# Shaping a minibinder against a Bacteroidota DNA repair protein

The target is a DNA repair protein from Bacteroidota, or possibly one domain of it. Its binding site combines a helical stretch with neighbouring strands and loops, and faces helices 3 and 4 of a 92-residue minibinder.

Target sequence: MKRIRYLTVRFDTDIEQIEIPAFRGAVIEKVGREYDLFHNHADGTGFVYRYPFIQYKRIGRNPAIICVDEGVDAIHHFFQNQTWHIRLGNRPLELRIRDLRLNQYTLQAWEHTFRFQIRDWLALNEANYARFQHTSDEIDRIELLERVLTGNILSMAKGLDWHIDRKVRVRISAVSPPRLQRFKDQLLTSFDVEFATNVFLPDWIGLGKGVSVGFGVVKQKSKGEGRMEKRDERETPTTQHDDEY

Starting binder: MKYLKVIENLTKNAKTLKEAEKIKDEYEKVSDEELFPIIQKLFEELEKLIDDDDKKKKKDIYSIVIVYALNIMNEKGQIKLLKALLGIDDKN

Backbone model:
Amino acid sequence: MKRIRYLTVRFDTDIEQIEIPAFRGAVIEKVGREYDLFHNHADGTGFVYRYPFIQYKRIGRNPAIICVDEGVDAIHHFFQNQTWHIRLGNRPLELRIRDLRLNQYTLQAWEHTFRFQIRDWLALNEANYARFQHTSDEIDRIELLERVLTGNILSMAKGLDWHIDRKVRVRISAVSPPRLQRFKDQLLTSFDVEFATNVFLPDWIGLGKGVSVGFGVVKQKSKGEGRMEKRDERETPTTQHDDEY
Amino acid sequence: MKYLKVIENLTKNAKTLKEAEKIKDEYEKVSDEELFPIIQKLFEELEKLIDDDDKKKKKDIYSIVIVYALNIMNEKGQIKLLKALLGIDDKN
């Protein structure tokens, strides 16, 4: 198992989903380029992918910053700025903090499964897109996506220095029609997916491409009324938020 | 830092979110130089609590007091920026 710190900072203003990359750019400008965690390790730490410890999200209509583990310490550089007036394209935005949540989560592979949804999941690289397009059988397409999603979970674990001691299992129960979404200079296929896995995933954590800018956002299924009870399985979502608006 | 200890003690002793909201009024007395050290100290205390699910209300109290401090720091920075701009315009 791996224990991580998980900070959510949610700002009391509204953005559109397509504005998340601009929000990230504005935060980096305020913090300064020398703080690599805000850049998602863009400064050449080698060829090994680094899972982003700072991720930019839209929670409800609000911009938010998710700080994972070491990212929690880095957020102080943003807070040291005297004004959080930013510009999203041509519009100004004043960042007033609406909510701040700090938790410690236990990341573990369990004997039982949890149910999730993932939104705006950029599942397919060029090779897998070709494979997906040449696969006519729906079951085979689902299995391809299950392998990709399993790989995304393993990539996150590697990035968090988490050594999984049990086989990761993923089962997809629903897949949306594919949608085209712009990511950098490309139009990529995205899916909304319902799945089960034996890996606990914190709400709002990202998987796959574009994690730092709001793609592949995971949420536990069965919001509110479907939250897990802490009867005899105390380690199962023990840190889930109970005080929603 | 005379207000660091005052705010730390008020936050430690607050039992409800209503009491935590009253702590916001104490920030009027806090100097600009002291405000960020207070935020850092409150984060340190919050981190000591994150392992303890039985302390959920105390975690919520620390979180909201930190939010008040952060928003006040932002407001003070904006006012300083505005005053500097107007002072530049008003200086002959």

No binding measurements enter this account; every structure and effect is predicted. Each round makes substitutions in the binder and compares the result with the parent sequence, the best design so far.

## Helix 4 and the loop before it

How would p.Gln78Ile change the binder's engagement with the target? It is predicted to weaken engagement greatly, leaving no reliable pose. Gln78 lies against target Thr83 and hydrogen-bonds to target Glu94. Isoleucine cannot make that bond, which may matter in this background. The parent sequence stays.

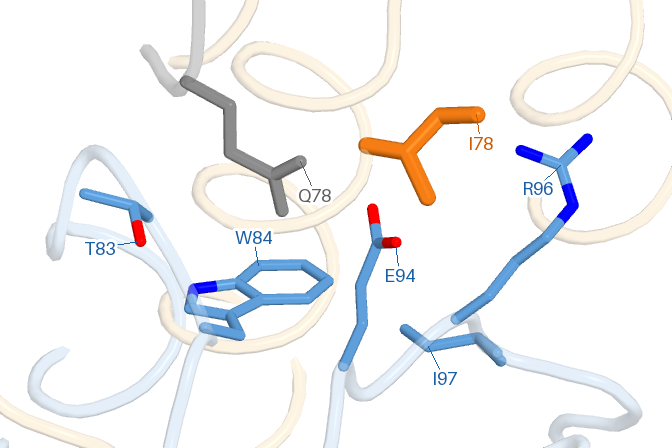
Overlaid on the parent pose, p.Gln78Ile appears near Thr83 and Glu94, with the old side chain gray, the new one orange and target residues blue. Each close-up shows one of several predicted models, with close polar atoms joined by dashes; a bond that most other predictions lack is treated as absent in the text.

What is the expected outcome of p.Asp51Gln, p.Asp53Tyr and p.Gly77Ala? Binding is likely much impaired, with no dependable pose. In the parent sequence, loop residue Asp51 hydrogen-bonds to target Gln104, Asp53 has no steady partner, and Gly77 grazes target Gln82 and Thr83. A disturbed bond or crowding could be responsible, and the set is dropped.

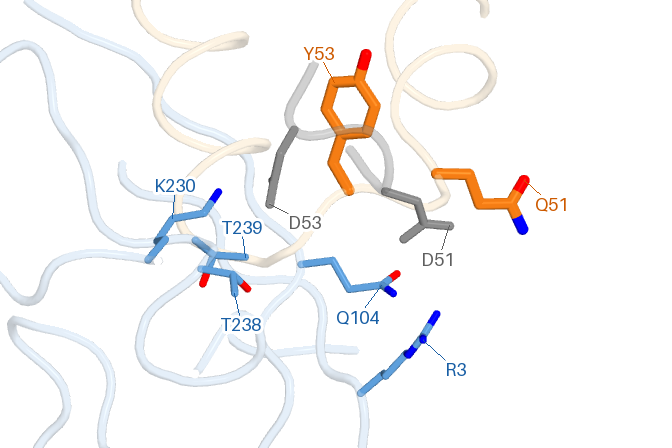
Overlaid on the parent pose, p.Asp51Gln and p.Asp53Tyr appear with target Arg3 and Gln104.

Is the variant with p.Lys56Ala, p.Val67Asp and p.Gly77Leu worth pursuing? No, it is predicted to bind far worse, and its placement is uncertain. It removes Lys56's salt bridge to target Asp242, puts a charge where Val67 meets target Ile97, and adds bulk at Gly77. Burying a carboxylate is usually costly, but any of these could contribute.

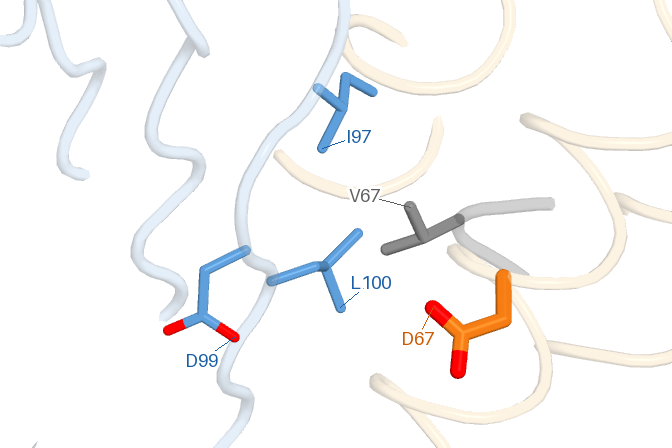
Overlaid on the parent pose, p.Val67Asp appears with target Ile97, Asp99 and Leu100.

Would p.Asn74His help or hurt the interaction? It is predicted to help, and the variant becomes the parent sequence. Asn74 rests on target Thr83 and Trp84 and hydrogen-bonds to the backbone of Trp84 and Leu95. Histidine keeps that packing and the Trp84 bond, trades the Leu95 bond for one to the target's Gln82 backbone, and bonds to target Glu94. Its larger polar ring may bridge loop and strand better here.

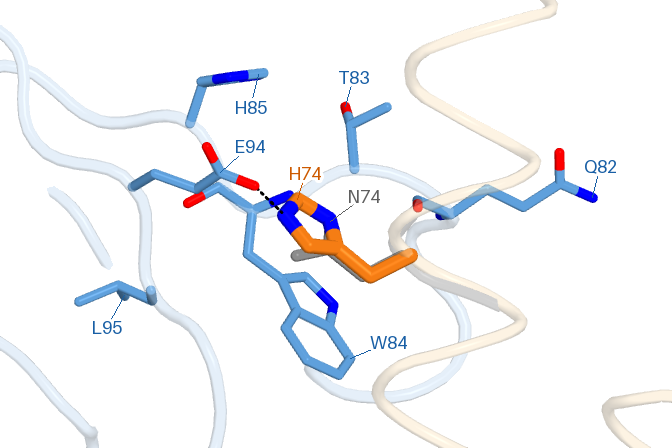
The substitution p.Asn74His is shown with target Gln82, Thr83, Trp84 and Glu94.

How would p.Asp53Asn, p.Asn71Gln and p.Met73His change engagement? They are predicted to weaken it, so the parent sequence stays. Position 53 still has no steady partner. Gln71 keeps Asn71's bond to the target's Ile97 backbone but loses the packing on Arg96 and Ile97. Where Met73 only brushes the target, histidine bonds to Gln82 and the backbone of Phe79 and Gln80. Extra hydrogen bonds need not pay, perhaps because these groups must first shed water.

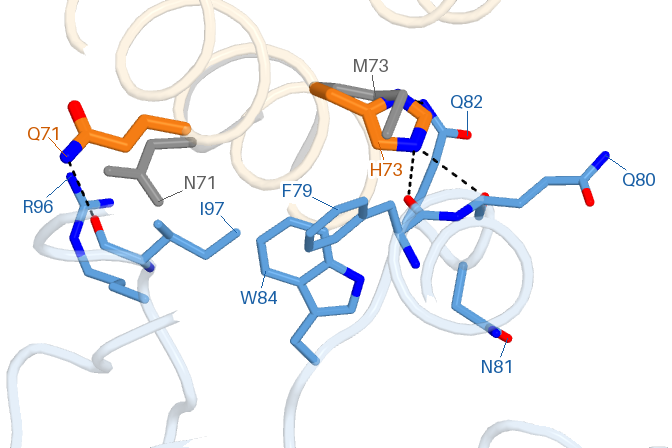
The substitutions p.Met73His and p.Asn71Gln are shown with target Phe79, Gln80, Gln82 and Ile97.

## Where helices 3 and 4 meet the target

What is the expected outcome of p.Asp32Ile, p.Ile39Tyr and p.Gln78Ile? Binding is likely improved, and all are carried into the parent sequence. Positions 32 and 39 previously lack steady contacts. Now Ile32 lies against target Gln82, while Tyr39 packs against target His76 and Phe79 and hydrogen-bonds to His76. Ile78 gives up bonds to target His85 and Glu94 and rests on Thr83.

The credit cannot be divided. Ile78 fares badly in the first round, so context matters: His74's bond to Glu94, or the added helix 3 contacts, may now compensate.

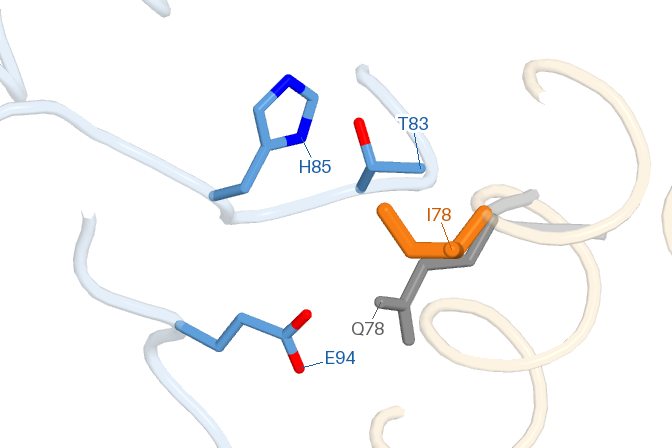
The substitution p.Gln78Ile is shown with target Thr83, His85 and Glu94.

Is the variant with p.Phe43Met, p.Ile50Val and p.Asn71Ile worth pursuing? No, predicted binding is far worse, with no trustworthy pose. Phe43 covers target Leu7, Val72, His76 and Leu102, and Ile50 lies along target Leu102 to Gln104. The substitutions remove a ring, shorten a side chain and eliminate the amide with which Asn71 bonds to target Ile97, so several losses may add up.

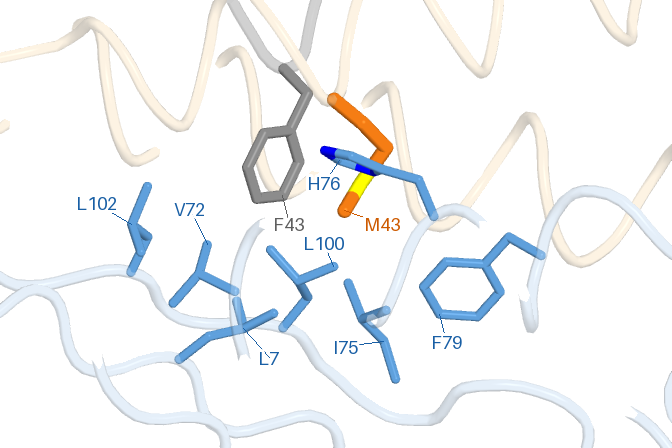
Overlaid on the parent pose, p.Phe43Met appears with target Leu7, Val72, His76 and Leu102.

Would p.Val67Ala help or hurt? It is expected to hurt, and valine stays. Val67 touches target Ile97 and Asp99, whereas alanine reaches only Ile97. Binder Asp51 also loses its bond to target Gln104. Valine's branches probably fill space that a lone methyl leaves empty.

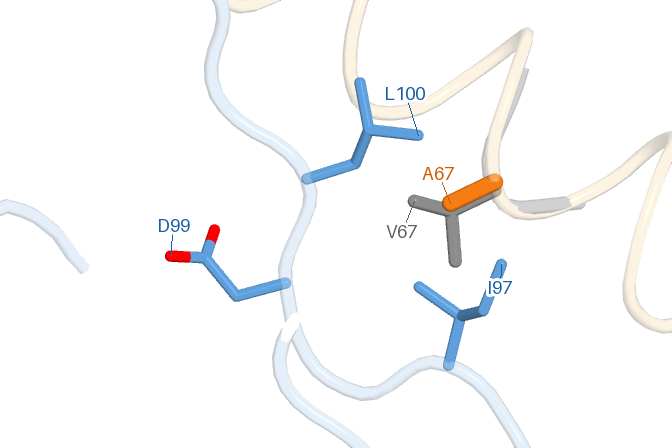
The substitution p.Val67Ala is shown with target Ile97, Asp99 and Leu100.

How would p.Phe43Val, p.Ser63Leu and p.Leu70Tyr change engagement? They are predicted to weaken it greatly, and the binder shifts to a different pose. Val43 leaves phenylalanine's patch for target Gln80. Position 63 moves from grazing target Leu100 to meeting Ile75 and Phe79. Tyr70 keeps leucine's target partners, Phe79, Trp84 and Ile97, and adds Phe78 and a backbone bond to Leu95. These contacts may reflect a poorer overall fit, and the set is dropped.

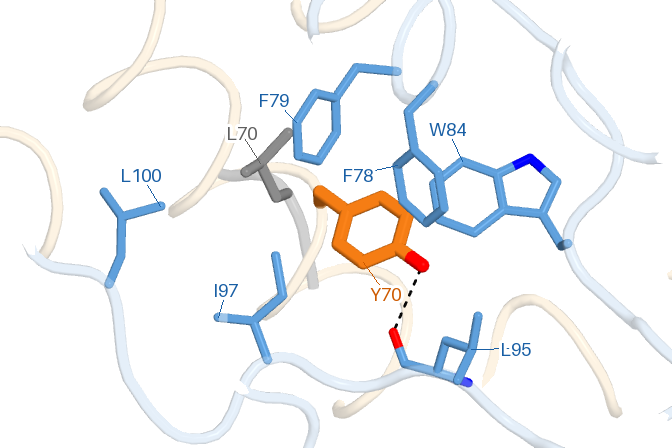
The substitution p.Leu70Tyr is shown with target Phe78, Phe79, Trp84, Leu95 and Ile97.

## The rim and the hydrophobic centre

What is the expected outcome of p.Glu75Lys? Binding is likely comparable, and the parent sequence stays. Glu75 forms a salt bridge with target Arg96, while lysine finds no steady partner; binder His74 gains packing on target Glu94. The bridge seems dispensable, as ion pairs exposed to water often are.

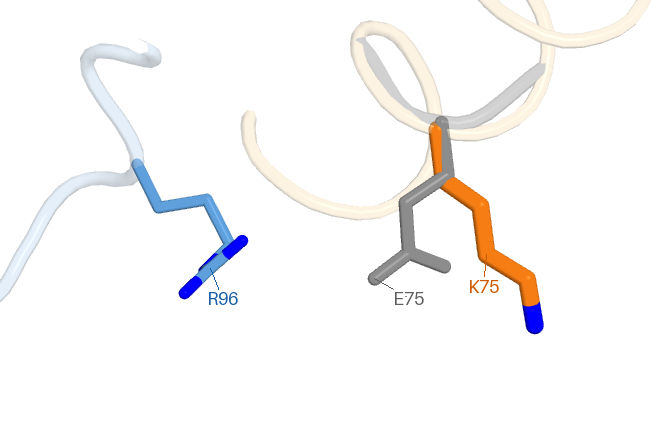
The substitution p.Glu75Lys is shown with target Arg96.

Is the variant with p.Phe36Ala, p.Leu46Val and p.Glu75Met worth pursuing? No, it is predicted to bind far worse, without a settled pose. Phe36 normally covers target Phe79 and Gln80, and Leu46 meets target Leu102. Since Glu75's bridge to target Arg96 appears expendable, shrinking the hydrophobic side chains is the likelier cause.

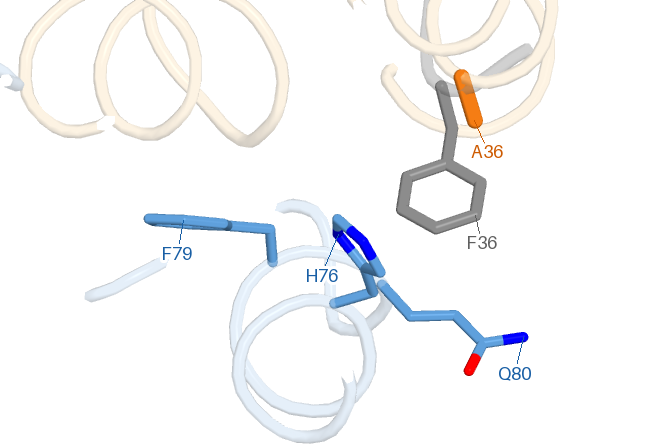
Overlaid on the parent pose, p.Phe36Ala appears with target His76, Phe79 and Gln80.

Would p.Ile32Leu help or hurt? Neither, really, according to the prediction, so isoleucine stays. Both isomers lie against target Gln82, suggesting that the branching matters little. Elsewhere, binder Ile50 gains contact with target Arg5 and Asp51 loses its bond to target Gln104, so that bond seems inessential.

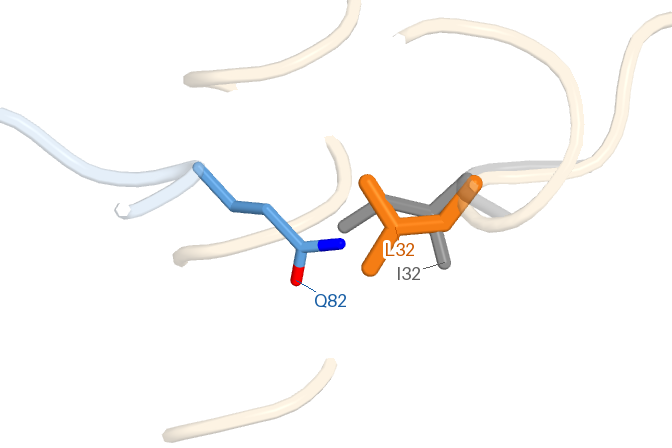
The substitution p.Ile32Leu is shown with target Gln82.

How would p.Phe43Asn change engagement? It is predicted to weaken it greatly, leaving no convincing pose, and phenylalanine stays. A small polar amide probably cannot replace the ring's cover over target Leu7, Val72, His76 and Leu102. This substitution isolates position 43, and agrees with the poor results of the sets containing methionine or valine there.

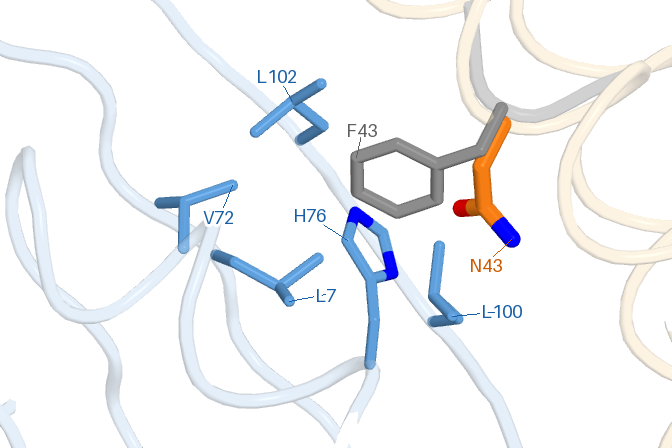
Overlaid on the parent pose, p.Phe43Asn appears with target Leu7, Val72, His76 and Leu102.

What is the expected outcome of p.Phe36Met, p.Val67Ile and p.Asn71Arg? Binding is likely much impaired, the pose is uncertain, and the set is dropped. Methionine removes the ring facing target Phe79 and Gln80, isoleucine adds bulk beside target Ile97, and arginine replaces the short amide bonded to Ile97's backbone. Each could disturb a close fit.

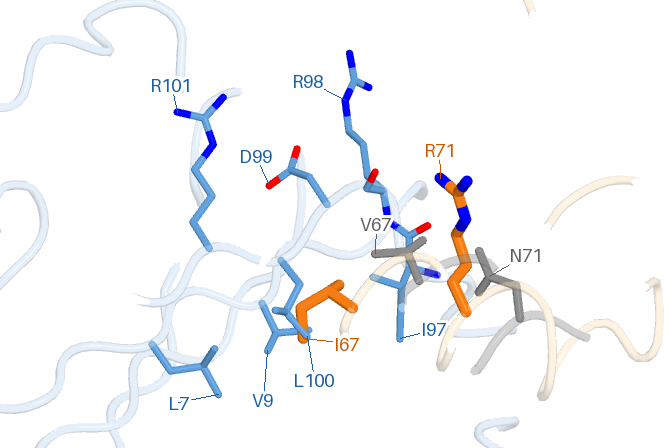
Overlaid on the parent pose, p.Val67Ile and p.Asn71Arg appear with target Ile97, Arg98 and Asp99.

Is the variant with p.Glu47Arg, p.Ile50Arg and p.Lys59Arg worth pursuing? No, predicted binding is far worse, with no reliable placement. Glu47 pairs with target Arg5 and touches Leu102, though it also sits near the like-charged Asp73. Arginines at 47 and 50 may repel target Arg5 and spoil the packing along Leu102. Lys59, lacking a steady partner, is a less likely cause.

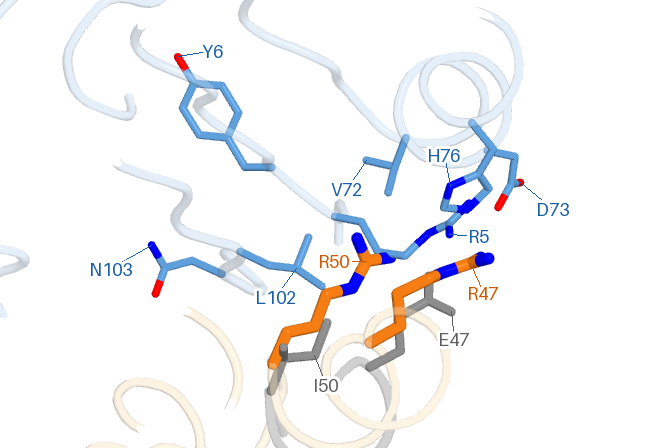
Overlaid on the parent pose, p.Ile50Arg and p.Glu47Arg appear with target Arg5, Asp73 and Leu102.

## Polar contacts along helix 4 and the loop

Would p.His74Asn help or hurt? Neither, by this prediction, and histidine stays. Asparagine keeps the packing and backbone bond to target Trp84 but loses Thr83 and Glu94. Histidine's earlier advantage thus seems to depend on background, and a bond to Glu94 cannot be essential for tolerating binder Ile78.

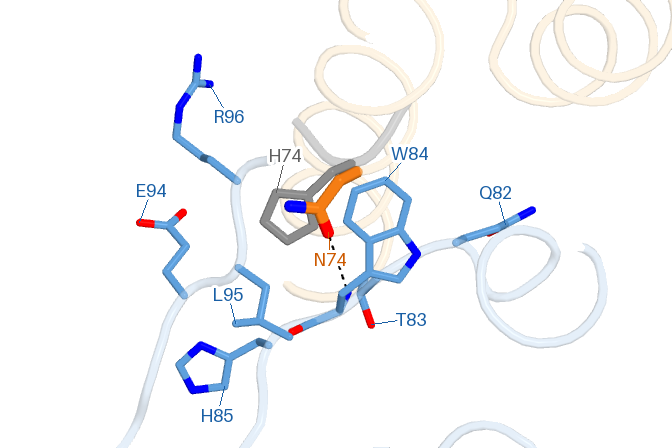
The substitution p.His74Asn is shown with target Thr83, Trp84 and Glu94.

How would p.Lys59Asn change engagement? It is predicted to leave it about unchanged, so the parent sequence stays. Lysine has no steady contact, whereas asparagine hydrogen-bonds to target Arg101, and binder Asp60 gains a salt bridge to the same residue. Competition from water may explain why these additions bring no clear benefit.

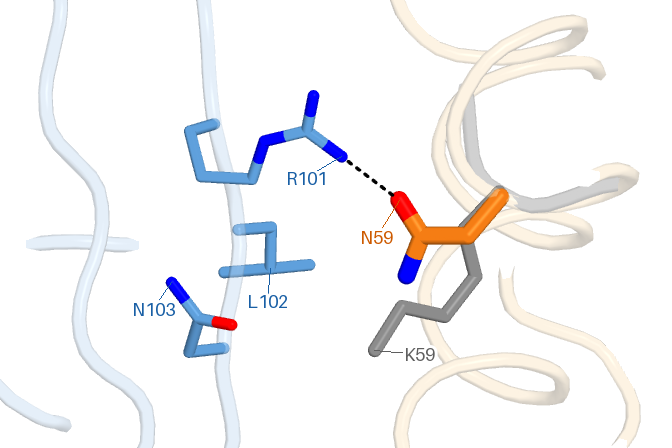
The substitution p.Lys59Asn is shown with target Arg101, Leu102 and Asn103.

What is the expected outcome of p.Asp51Tyr, p.Leu70Lys and p.Asn71Arg? Binding is likely much impaired, with no dependable pose, and the set is dropped. Lysine brings charge to where Leu70 nestles against target Phe79, Trp84 and Ile97, a plausible penalty. Replacing Asn71 and Asp51, which bond to target Ile97 and Gln104 respectively, may add to it.

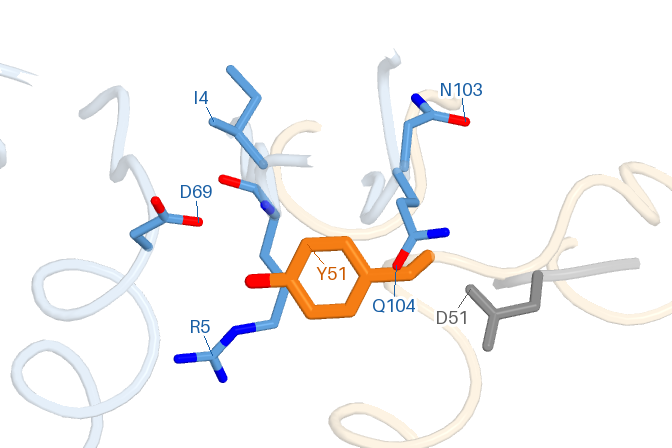
Overlaid on the parent pose, p.Asp51Tyr appears with target Arg5, Asn103 and Gln104.

## What this target wants

The best design comes from the sixth round and carries p.Asp32Ile, p.Ile39Tyr, p.Asn74His and p.Gln78Ile. It is predicted to bind far better than the starting binder, with a confidently modelled interface.

Final binder: MKYLKVIENLTKNAKTLKEAEKIKDEYEKVSIEELFPIYQKLFEELEKLIDDDDKKKKKDIYSIVIVYALNIMHEKGIIKLLKALLGIDDKN

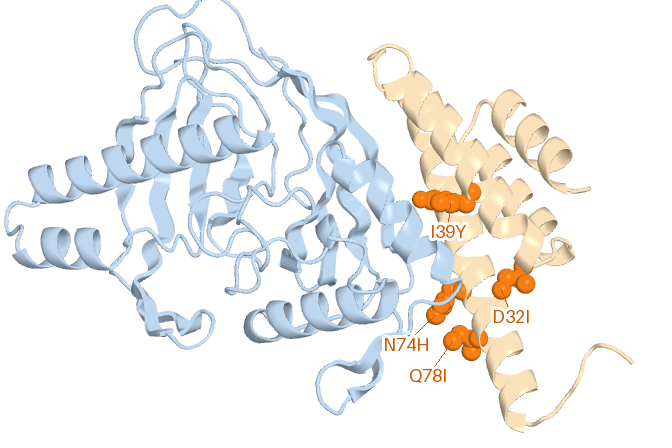
The whole final complex shows the target in pale blue, the binder in pale orange and side chains that differ from the start as orange spheres.

The predictions favor a well-filled hydrophobic centre. The clearest evidence is for binder Phe43 over target Leu7, Val72, His76 and Leu102, and for valine over alanine at 67, beside target Ile97. Combined substitutions also support aromatic Phe36 and Tyr39 near target Phe79, and aliphatic Leu46, Ile50 and Leu70.

Around this centre, they favor short polar side chains that reach the target's backbone: Asn71 for Ile97, and histidine or asparagine at 74 for Trp84. Acidic Glu47 suits target Arg5, although it is never tested alone. Position 32 accepts isoleucine or leucine, positions 59 and 75 tolerate the polar swaps tried singly, and Ile78 depends on its background.

The predictions argue against shrinking the central side chains, putting charge into hydrophobic patches, or assuming that an extra hydrogen bond or salt bridge at the rim will improve binding.